# A minibinder for a NUMOD4 domain-containing protein

Our target is a NUMOD4 domain-containing protein from Bacteroidales, possibly just one domain of it.

Here is its sequence: MEVWKDIPGFENYQISNYGNVKSLNYGRTGKTKLLKPTISGKGYLQVRLSKSGKPNALLVHRLVAMAFIQNLNNRKQINHKDENKFNNNANNLEWCDNQYNNTYNGKHNKIAKAVIQRSKAGNEIARYKSIREAERKTGIKNITITRCCKGVYKTAGGYVWEYNLTAREV

The site is largely loops and strands. It takes in the target's K36 to L45, a loop around F86, another around K113, and a long stretch from C148 to E169.

The binder has 66 residues and three helices, and starts as: DLEAFMSAKEQAERLIRQLKEVRKELGSKYAFEADIMESAIRQSAKRGNSKALTNFADSMVRIFRQ

The predicted pose of the binder on its target:
């Protein structure tokens, strides 16, 4: 069930445990509107809230954690348990220190990434469960496939490579 | 070097095409994330920010992984 709380210091704004932010007086019209977040330089969702006529950029995950999650140990950072920085549901957030957050994210970055091999014309040739498997089966170097998937290279080994974003993990 | 570099515009076009597949395959479950990501991709492309677009490719794997 979605629960809303006032945002301290920001009159006419509320934060939910689902990570939604709303204005209760959008454009000074008295109308309620759900605010669309943007992405900060570090990849977190942020919203702009007016205070005393001035816009303030606030991180959504911090607003959720401050409103809905006790911080008994006075930790300074917030971890996204599923590593999805866009998932700001309170059940996905926890207060943490910098060392834990860095270790947590570094450990999960080693999960194998599925890829799709396409012709230059765009036709799918094959799918691989990992870049390592793609290198083994094609002889095309892991590093060049990776750079193609990231969009640095147009092709690798004469093929277009992209991450398989809909791959099912079983 | 045989591997040509992509422009920010080309990077963005490739990522937007991938988001179209996400919307088609995963439906409304990820609509919020896809909308936010698409806005960020288009803004970064407008600014020529290839580094951000490279980072978004990695972010999309983490966000849409099932």
């Amino acid at each position: 069930m979605e629960v809303w709380k006032d945002i301290p210091g920001f009159e006419n704004y509320q934060i939910s445990n689902y990570g939604n932010v709303k204005s209760l007086n959008y454009g000074r019209t008295g109308k309620t509107k759900l605010l669309k977040p943007t992405i900060s330089g570090k990849g977190y969702l942020q919203v702009r809230l007016s205070k005393s006529g001035k816009p303030n950029a606030l991180l959504v995950h911090r607003l959720v954690a401050m409103a809905f999650i006790q911080n008994l140990n006075n930790r300074k950072q917030i971890n996204h348990k599923d590593e999805n920085k866009f998932n700001n549901n309170a059940n996905n957030l926890e207060w943490c220190d910098n060392q834990y957050n860095n270790t947590y994210n570094g450990k999960h970055n080693k999960i194998a990434k599925a890829v799709i091999q396409r012709s230059k014309a765009g036709n799918e040739i094959a799918r691989y469960k990992s870049i390592r498997e793609a290198e083994r089966k094609t002889g095309i170097k892991n590093i060049t496939i990776t750079r193609c998937c990231k969009g640095v290279y147009k092709t690798a080994g004469g093929y277009v490579w992209e991450y398989n974003l809909t791959a099912r993990e079983v | 070097d045989l591997e040509a570099f992509m422009s920010a515009k080309e990077q963005a076009e490739r990522l937007i095409r991938q988001l179209k597949e996400v919307r088609k395959e995963l439906g409304s479950k990820y609509a919020f994330e896809a909308d936010i990501m698409e806005s960020a991709i288009r803004q970064s492309a407008k600014r020529g920010n290839s580094k951000a677009l490279t980072n978004f490719a990695d972010s999309m794997v983490r966000i849409f992984r099932q």

Every structure and outcome we look at is a computer prediction, and none comes from an experiment. Each trial makes replacements in the best binder so far, which we call the parent sequence.

## The first two helices and the N-terminal loop

Trial 1 combines Q18→P and M37→I. In the parent sequence, Q18 of helix 1 rests on target E162, and M37 of helix 2 on target F86. Predicted affinity stays about the same. The proline lies against target L165, while the isoleucine meets target I39 and F86. Proline usually strains a helix, but the pair shows no net cost. Neither is kept.

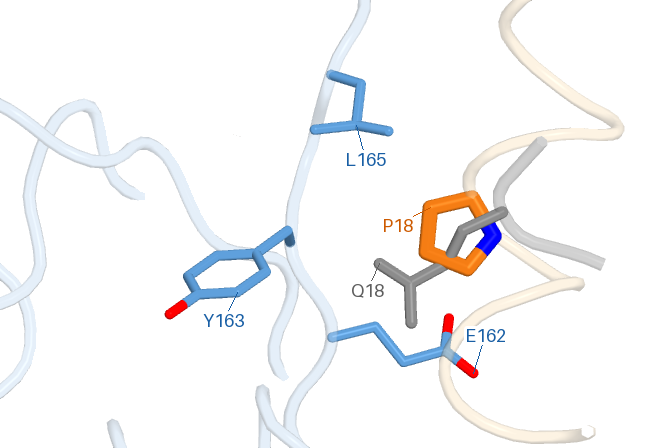
Q18→P beside target E162, Y163 and L165, with the old side chain gray, the new one orange and target residues blue. Throughout, dashed lines are the polar contacts of just the one model drawn; only those that persist from model to model count as bonds in the text.

Trial 2 makes one replacement, E33→Q, where a helix 2 glutamate leans on target F86. Predicted affinity increases, and Q33 joins the parent sequence. The glutamine touches the same ring, and binder N55 gains a hydrogen bond to the backbone of target G41. A neutral amide probably costs less than a charge to shield from water beside an aromatic ring.

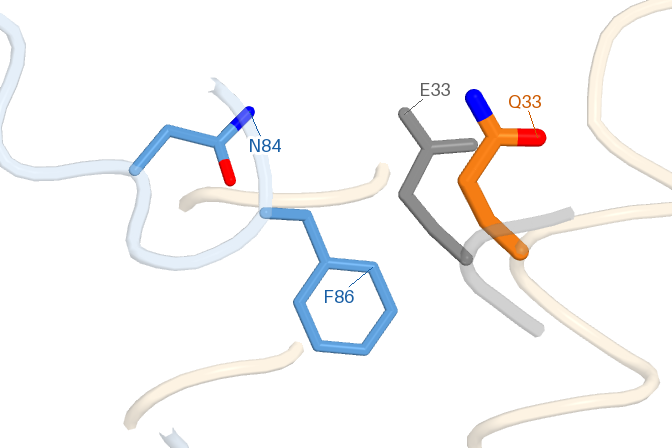
E33→Q with target N84 and F86.

In trial 3 we have A4→K, E25→L and A52→T. Binder A4 pairs backbone to backbone with target K154, while the other two touch target T166 and G41, respectively. By the model, binding is about as likely as before. The lysine and leucine preserve their contacts, but the threonine has no lasting partner. Backbone pairing may explain the tolerance at position 4. The parent sequence stands.

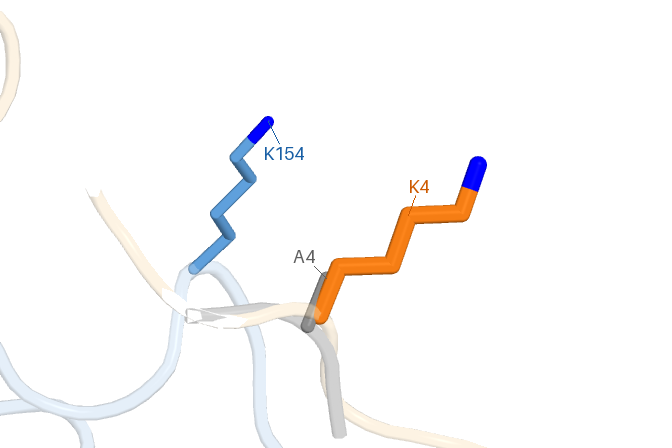
A4→K next to target K154.

Trial 4 pairs V22→Y with M37→I. The valine sits on target L165, and the methionine now spans target I39 and F86. Predicted affinity decreases, so both are dropped. The tyrosine adds target T166, the isoleucine touches only target I39, and binder R17 loses its salt bridge to target E162. Tyrosine's bulk may shift helix 1, though we cannot separate the two replacements.

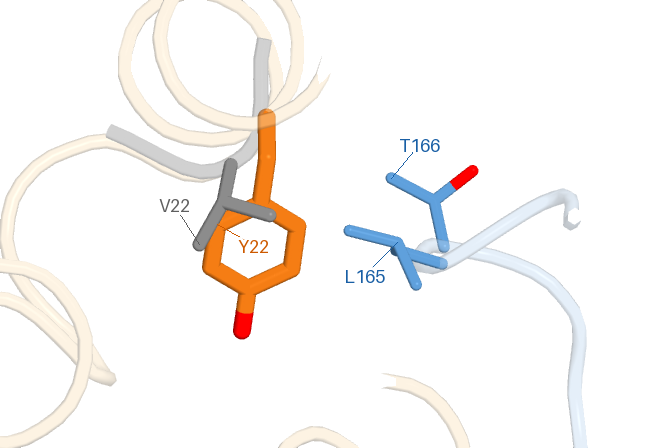
V22→Y with target L165 and T166.

Trial 5 brings R17→E, I36→E and F56→L. The arginine pairs with target E162, the isoleucine nestles among target P37, I39 and F86, and the phenylalanine also meets target I39. This variant is far less likely to bind, by the model, and is set aside. Binder E17 only grazes its former partner, E36 lies on target T38 and I39, and L56 has no stable contact. Charge repulsion and lost hydrophobic packing could both contribute.

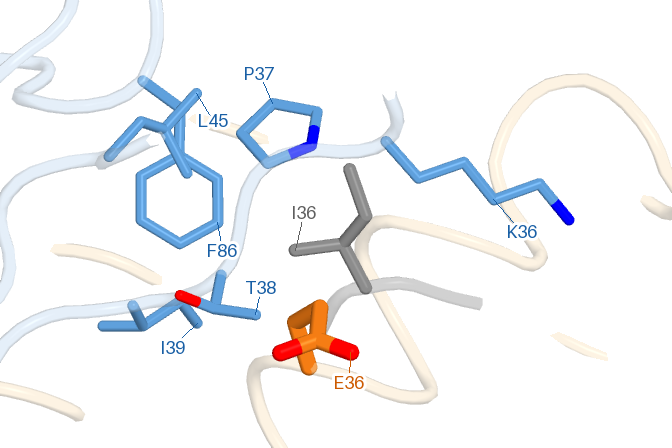
I36→E among target K36, P37, T38, I39, L45 and F86.

For trial 6, take F5→Y and E10→D. The phenylalanine covers target V152 and Y153, and the glutamate forms a salt bridge with target K154. There is little change in predicted affinity, and neither is adopted. Tyrosine holds both contacts, whereas the shorter aspartate hardly reaches the lysine, suggesting that this bridge is dispensable.

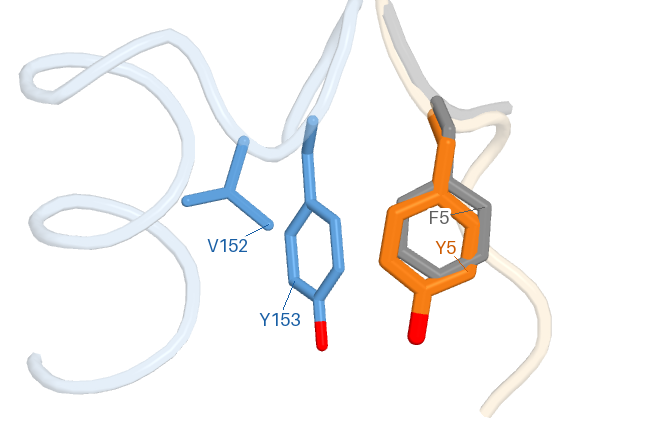
F5→Y against target V152 and Y153.

## The C-terminal end and the helical faces

Trial 7 tests R65→Y alone, at an arginine that forms a salt bridge with target E169. Predicted affinity decreases, so the arginine stays. The tyrosine settles on target A167 instead, and that packing apparently cannot make up for the charge pair.

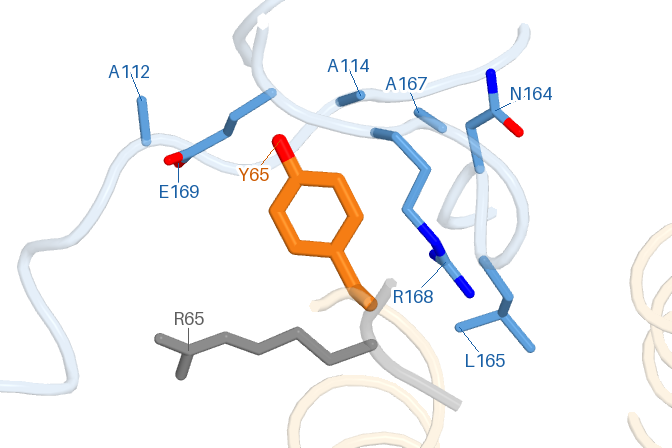
R65→Y near target L165, A167, R168 and E169.

Trial 8 is D58→Y in helix 3, where the aspartate pairs with target K113 and touches target K150. The model finds binding about equally likely, and the parent sequence remains. The tyrosine lies along target K113 and hydrogen-bonds to target N109, while binder N55 and R62 lose hydrogen bonds. Gains and losses may roughly cancel.

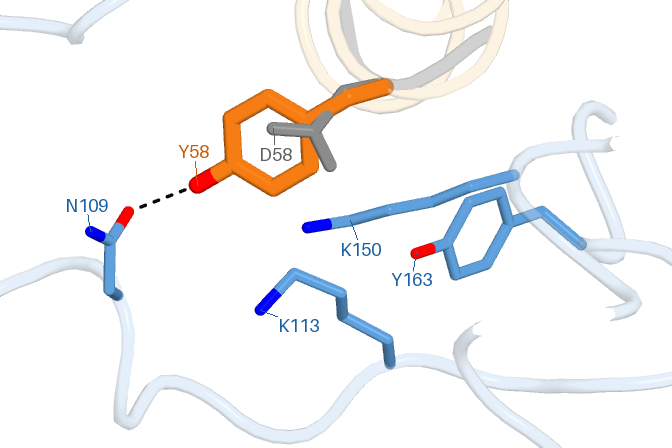
D58→Y with target N109, K113, K150 and Y163.

In trial 9, F32→S replaces a helix 2 ring that rests on target P37. Predicted affinity holds about level. The serine makes no consistent target contact, so the ring probably contributes little here. We continue with binder F32.

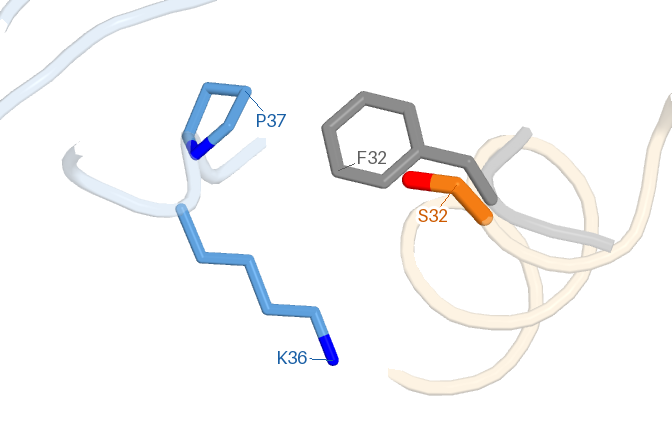
F32→S beside target K36 and P37.

Trial 10 joins E25→N and V61→A, whose old side chains touch target T166 and Y163, respectively. The result is more likely to bind, by the model, and becomes the parent sequence. The asparagine scarcely reaches target T166, while the alanine fits against target K113 and Y163. Binder Q18 gains a hydrogen bond to the backbone of target Y163 and a contact with target L165. A smaller residue at 61 may let the helices settle closer, but neither replacement is tested alone.

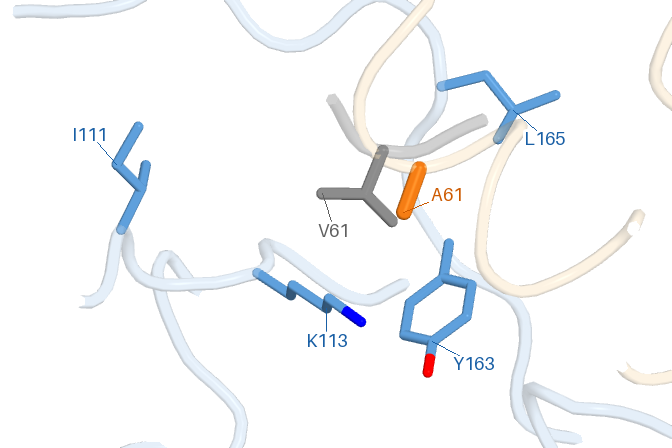
V61→A among target I111, K113, Y163 and L165.

## Contacts along the target's C-terminal stretch

Trial 11 makes E3→S, R17→K and A61→L. The glutamate touches target Y153 and hydrogen-bonds to the backbone of target G157. The arginine bridges to target E162, and the alanine meets target K113 and Y163. Predicted affinity decreases sharply, and the variant is discarded. Binder S3 and K17 lose steady contact, while L61 reaches target L165 and binder Q18 loses its recent gains. Crowding at 61 and the missing bridge are both plausible causes.

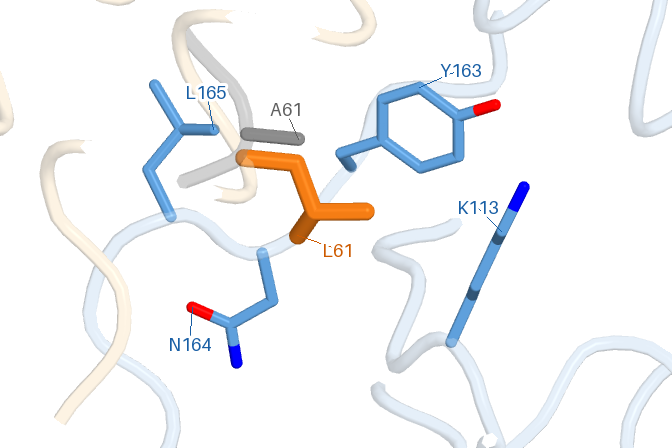
A61→L with target K113, Y163, N164 and L165.

Trial 12 introduces F5→I and Q33→I. The ring lies across target V152 and Y153, and the glutamine on target F86. By the model, binding becomes much less likely, so neither carries forward. Binder I5 retains only target Y153, I33 still touches target F86, and binder Q18 loses its hydrogen bond. A branched side chain may cover the target loop less well than a ring, although position 33 could share the blame.

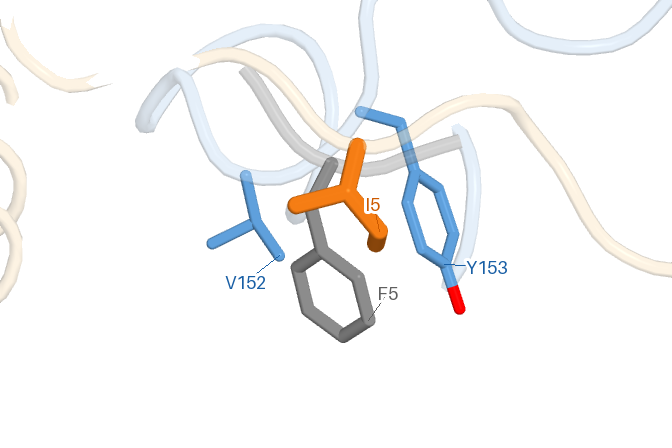
F5→I against target V152 and Y153.

Trial 13 combines M6→G, V22→L and T54→A. The methionine contacts target G151, Y153 and K154, and its backbone pairs with target V152. The valine touches target L165, and the threonine target K150. We see a large decrease in predicted affinity and keep the parent sequence. The variant cannot be placed reliably on the target, so contacts offer no explanation. One guess is that glycine removes packing and loosens the N-terminal loop.

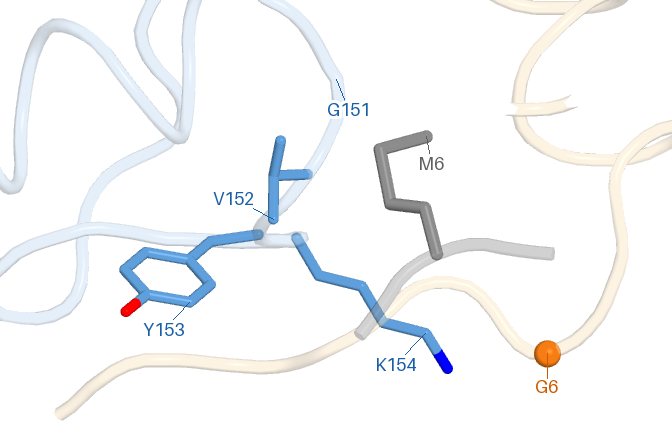
M6→G near target G151, V152, Y153 and K154, with the variant laid onto the earlier design's pose.

Trial 14, R65→M, returns to the arginine paired with target E169. Predicted affinity decreases steeply, and arginine is retained. Methionine finds target K113, A114, Y163 and L165, but the salt bridge disappears, and binder Q18 lets go of target Y163 and L165. Together with the tyrosine result, this suggests that the charge pair matters more than added packing.

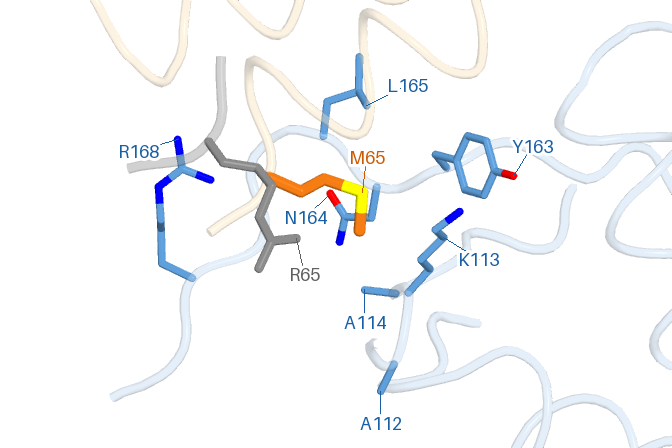
R65→M among target K113, A114, Y163 and L165.

## Around target Y153 and F86

In trial 15 we have E3→I, E10→Q and N25→E. Binder E3 contacts target Y153 and the backbone of target G157, binder E10 pairs with target K154, and the asparagine just brushes target T166. Predicted affinity increases, and all three enter the parent sequence. Isoleucine keeps only the ring contact, glutamine gives up the salt bridge, and the restored glutamate rests on target T166 again. Binder R14 also gains a hydrogen bond to the backbone of target C149. A hydrophobic neighbor may suit the tyrosine ring, but the credit belongs to the set.

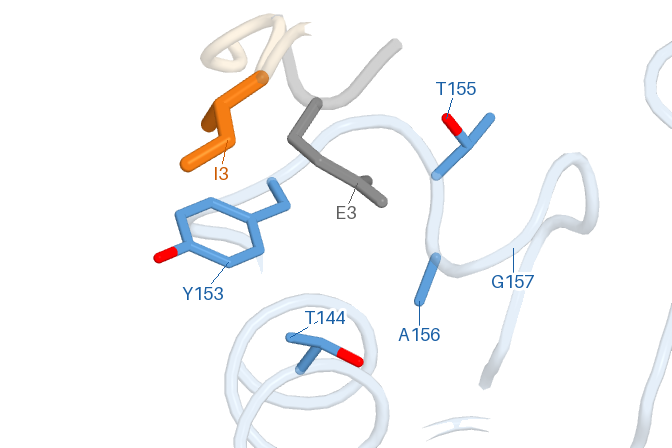
E3→I with target T144, Y153, T155, A156 and G157.

Trial 16 makes F5→M, M37→Q and I63→D. The phenylalanine covers target V152 and Y153, the methionine spans target I39 and F86, and the isoleucine also touches target F86. The model rates this variant far less likely to bind, and it is not kept. Binder M5 holds both partners, but Q37 loses target I39, and D63 leaves target F86 to skim target E83 and K85. Added polarity plausibly disrupts this hydrophobic patch, though losing the ring at 5 may also count.

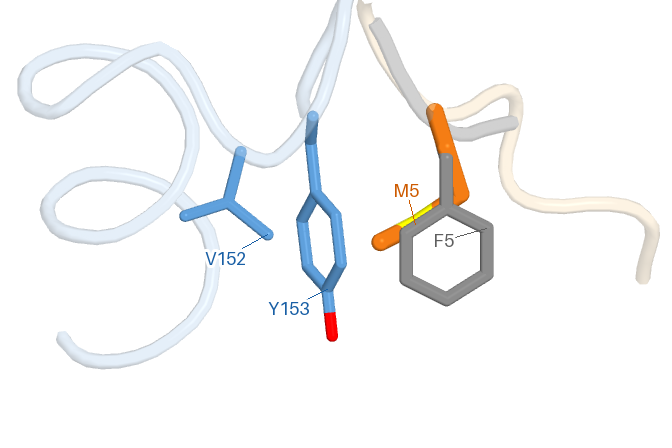
F5→M beside target V152 and Y153, with the old binder laid onto the new pose.

## The whole interface

The best design comes from trial 15. It carries E3→I, E10→Q, E33→Q and V61→A, with position 25 back at glutamate. Its predicted affinity is far higher than at the start, and its interface is modelled with confidence.

Its sequence is: DLIAFMSAKQQAERLIRQLKEVRKELGSKYAFQADIMESAIRQSAKRGNSKALTNFADSMARIFRQ

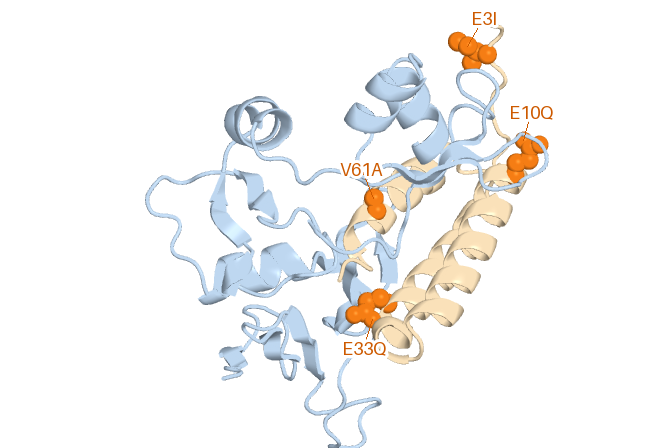
The final complex, with the target pale blue, the binder pale orange and side chains that differ from the start as orange spheres.

So what does this target want? The clearest lessons come from single replacements: the predictions favor neutral glutamine over glutamate at binder position 33, beside target F86, and arginine at 65, opposite target E169.

The grouped replacements support more tentative advice. Along target G151 to K154, the predictions favor a binder loop with isoleucine at 3, an aromatic ring at 5, methionine at 6, and backbone pairing through 4 and 6. Over the patch formed by target I39 and F86, they favor hydrophobic side chains at binder positions 36, 37, 56 and 63. Near target E162 and Y163, they favor arginine at 17 and a small residue at 61. Binder side chains at 4, 10, 32 and 58 appear more forgiving.

What the predictions discourage is charge in the hydrophobic patch, glycine at 6, extra bulk at 22 or 61, and giving up the arginine at 17 or 65.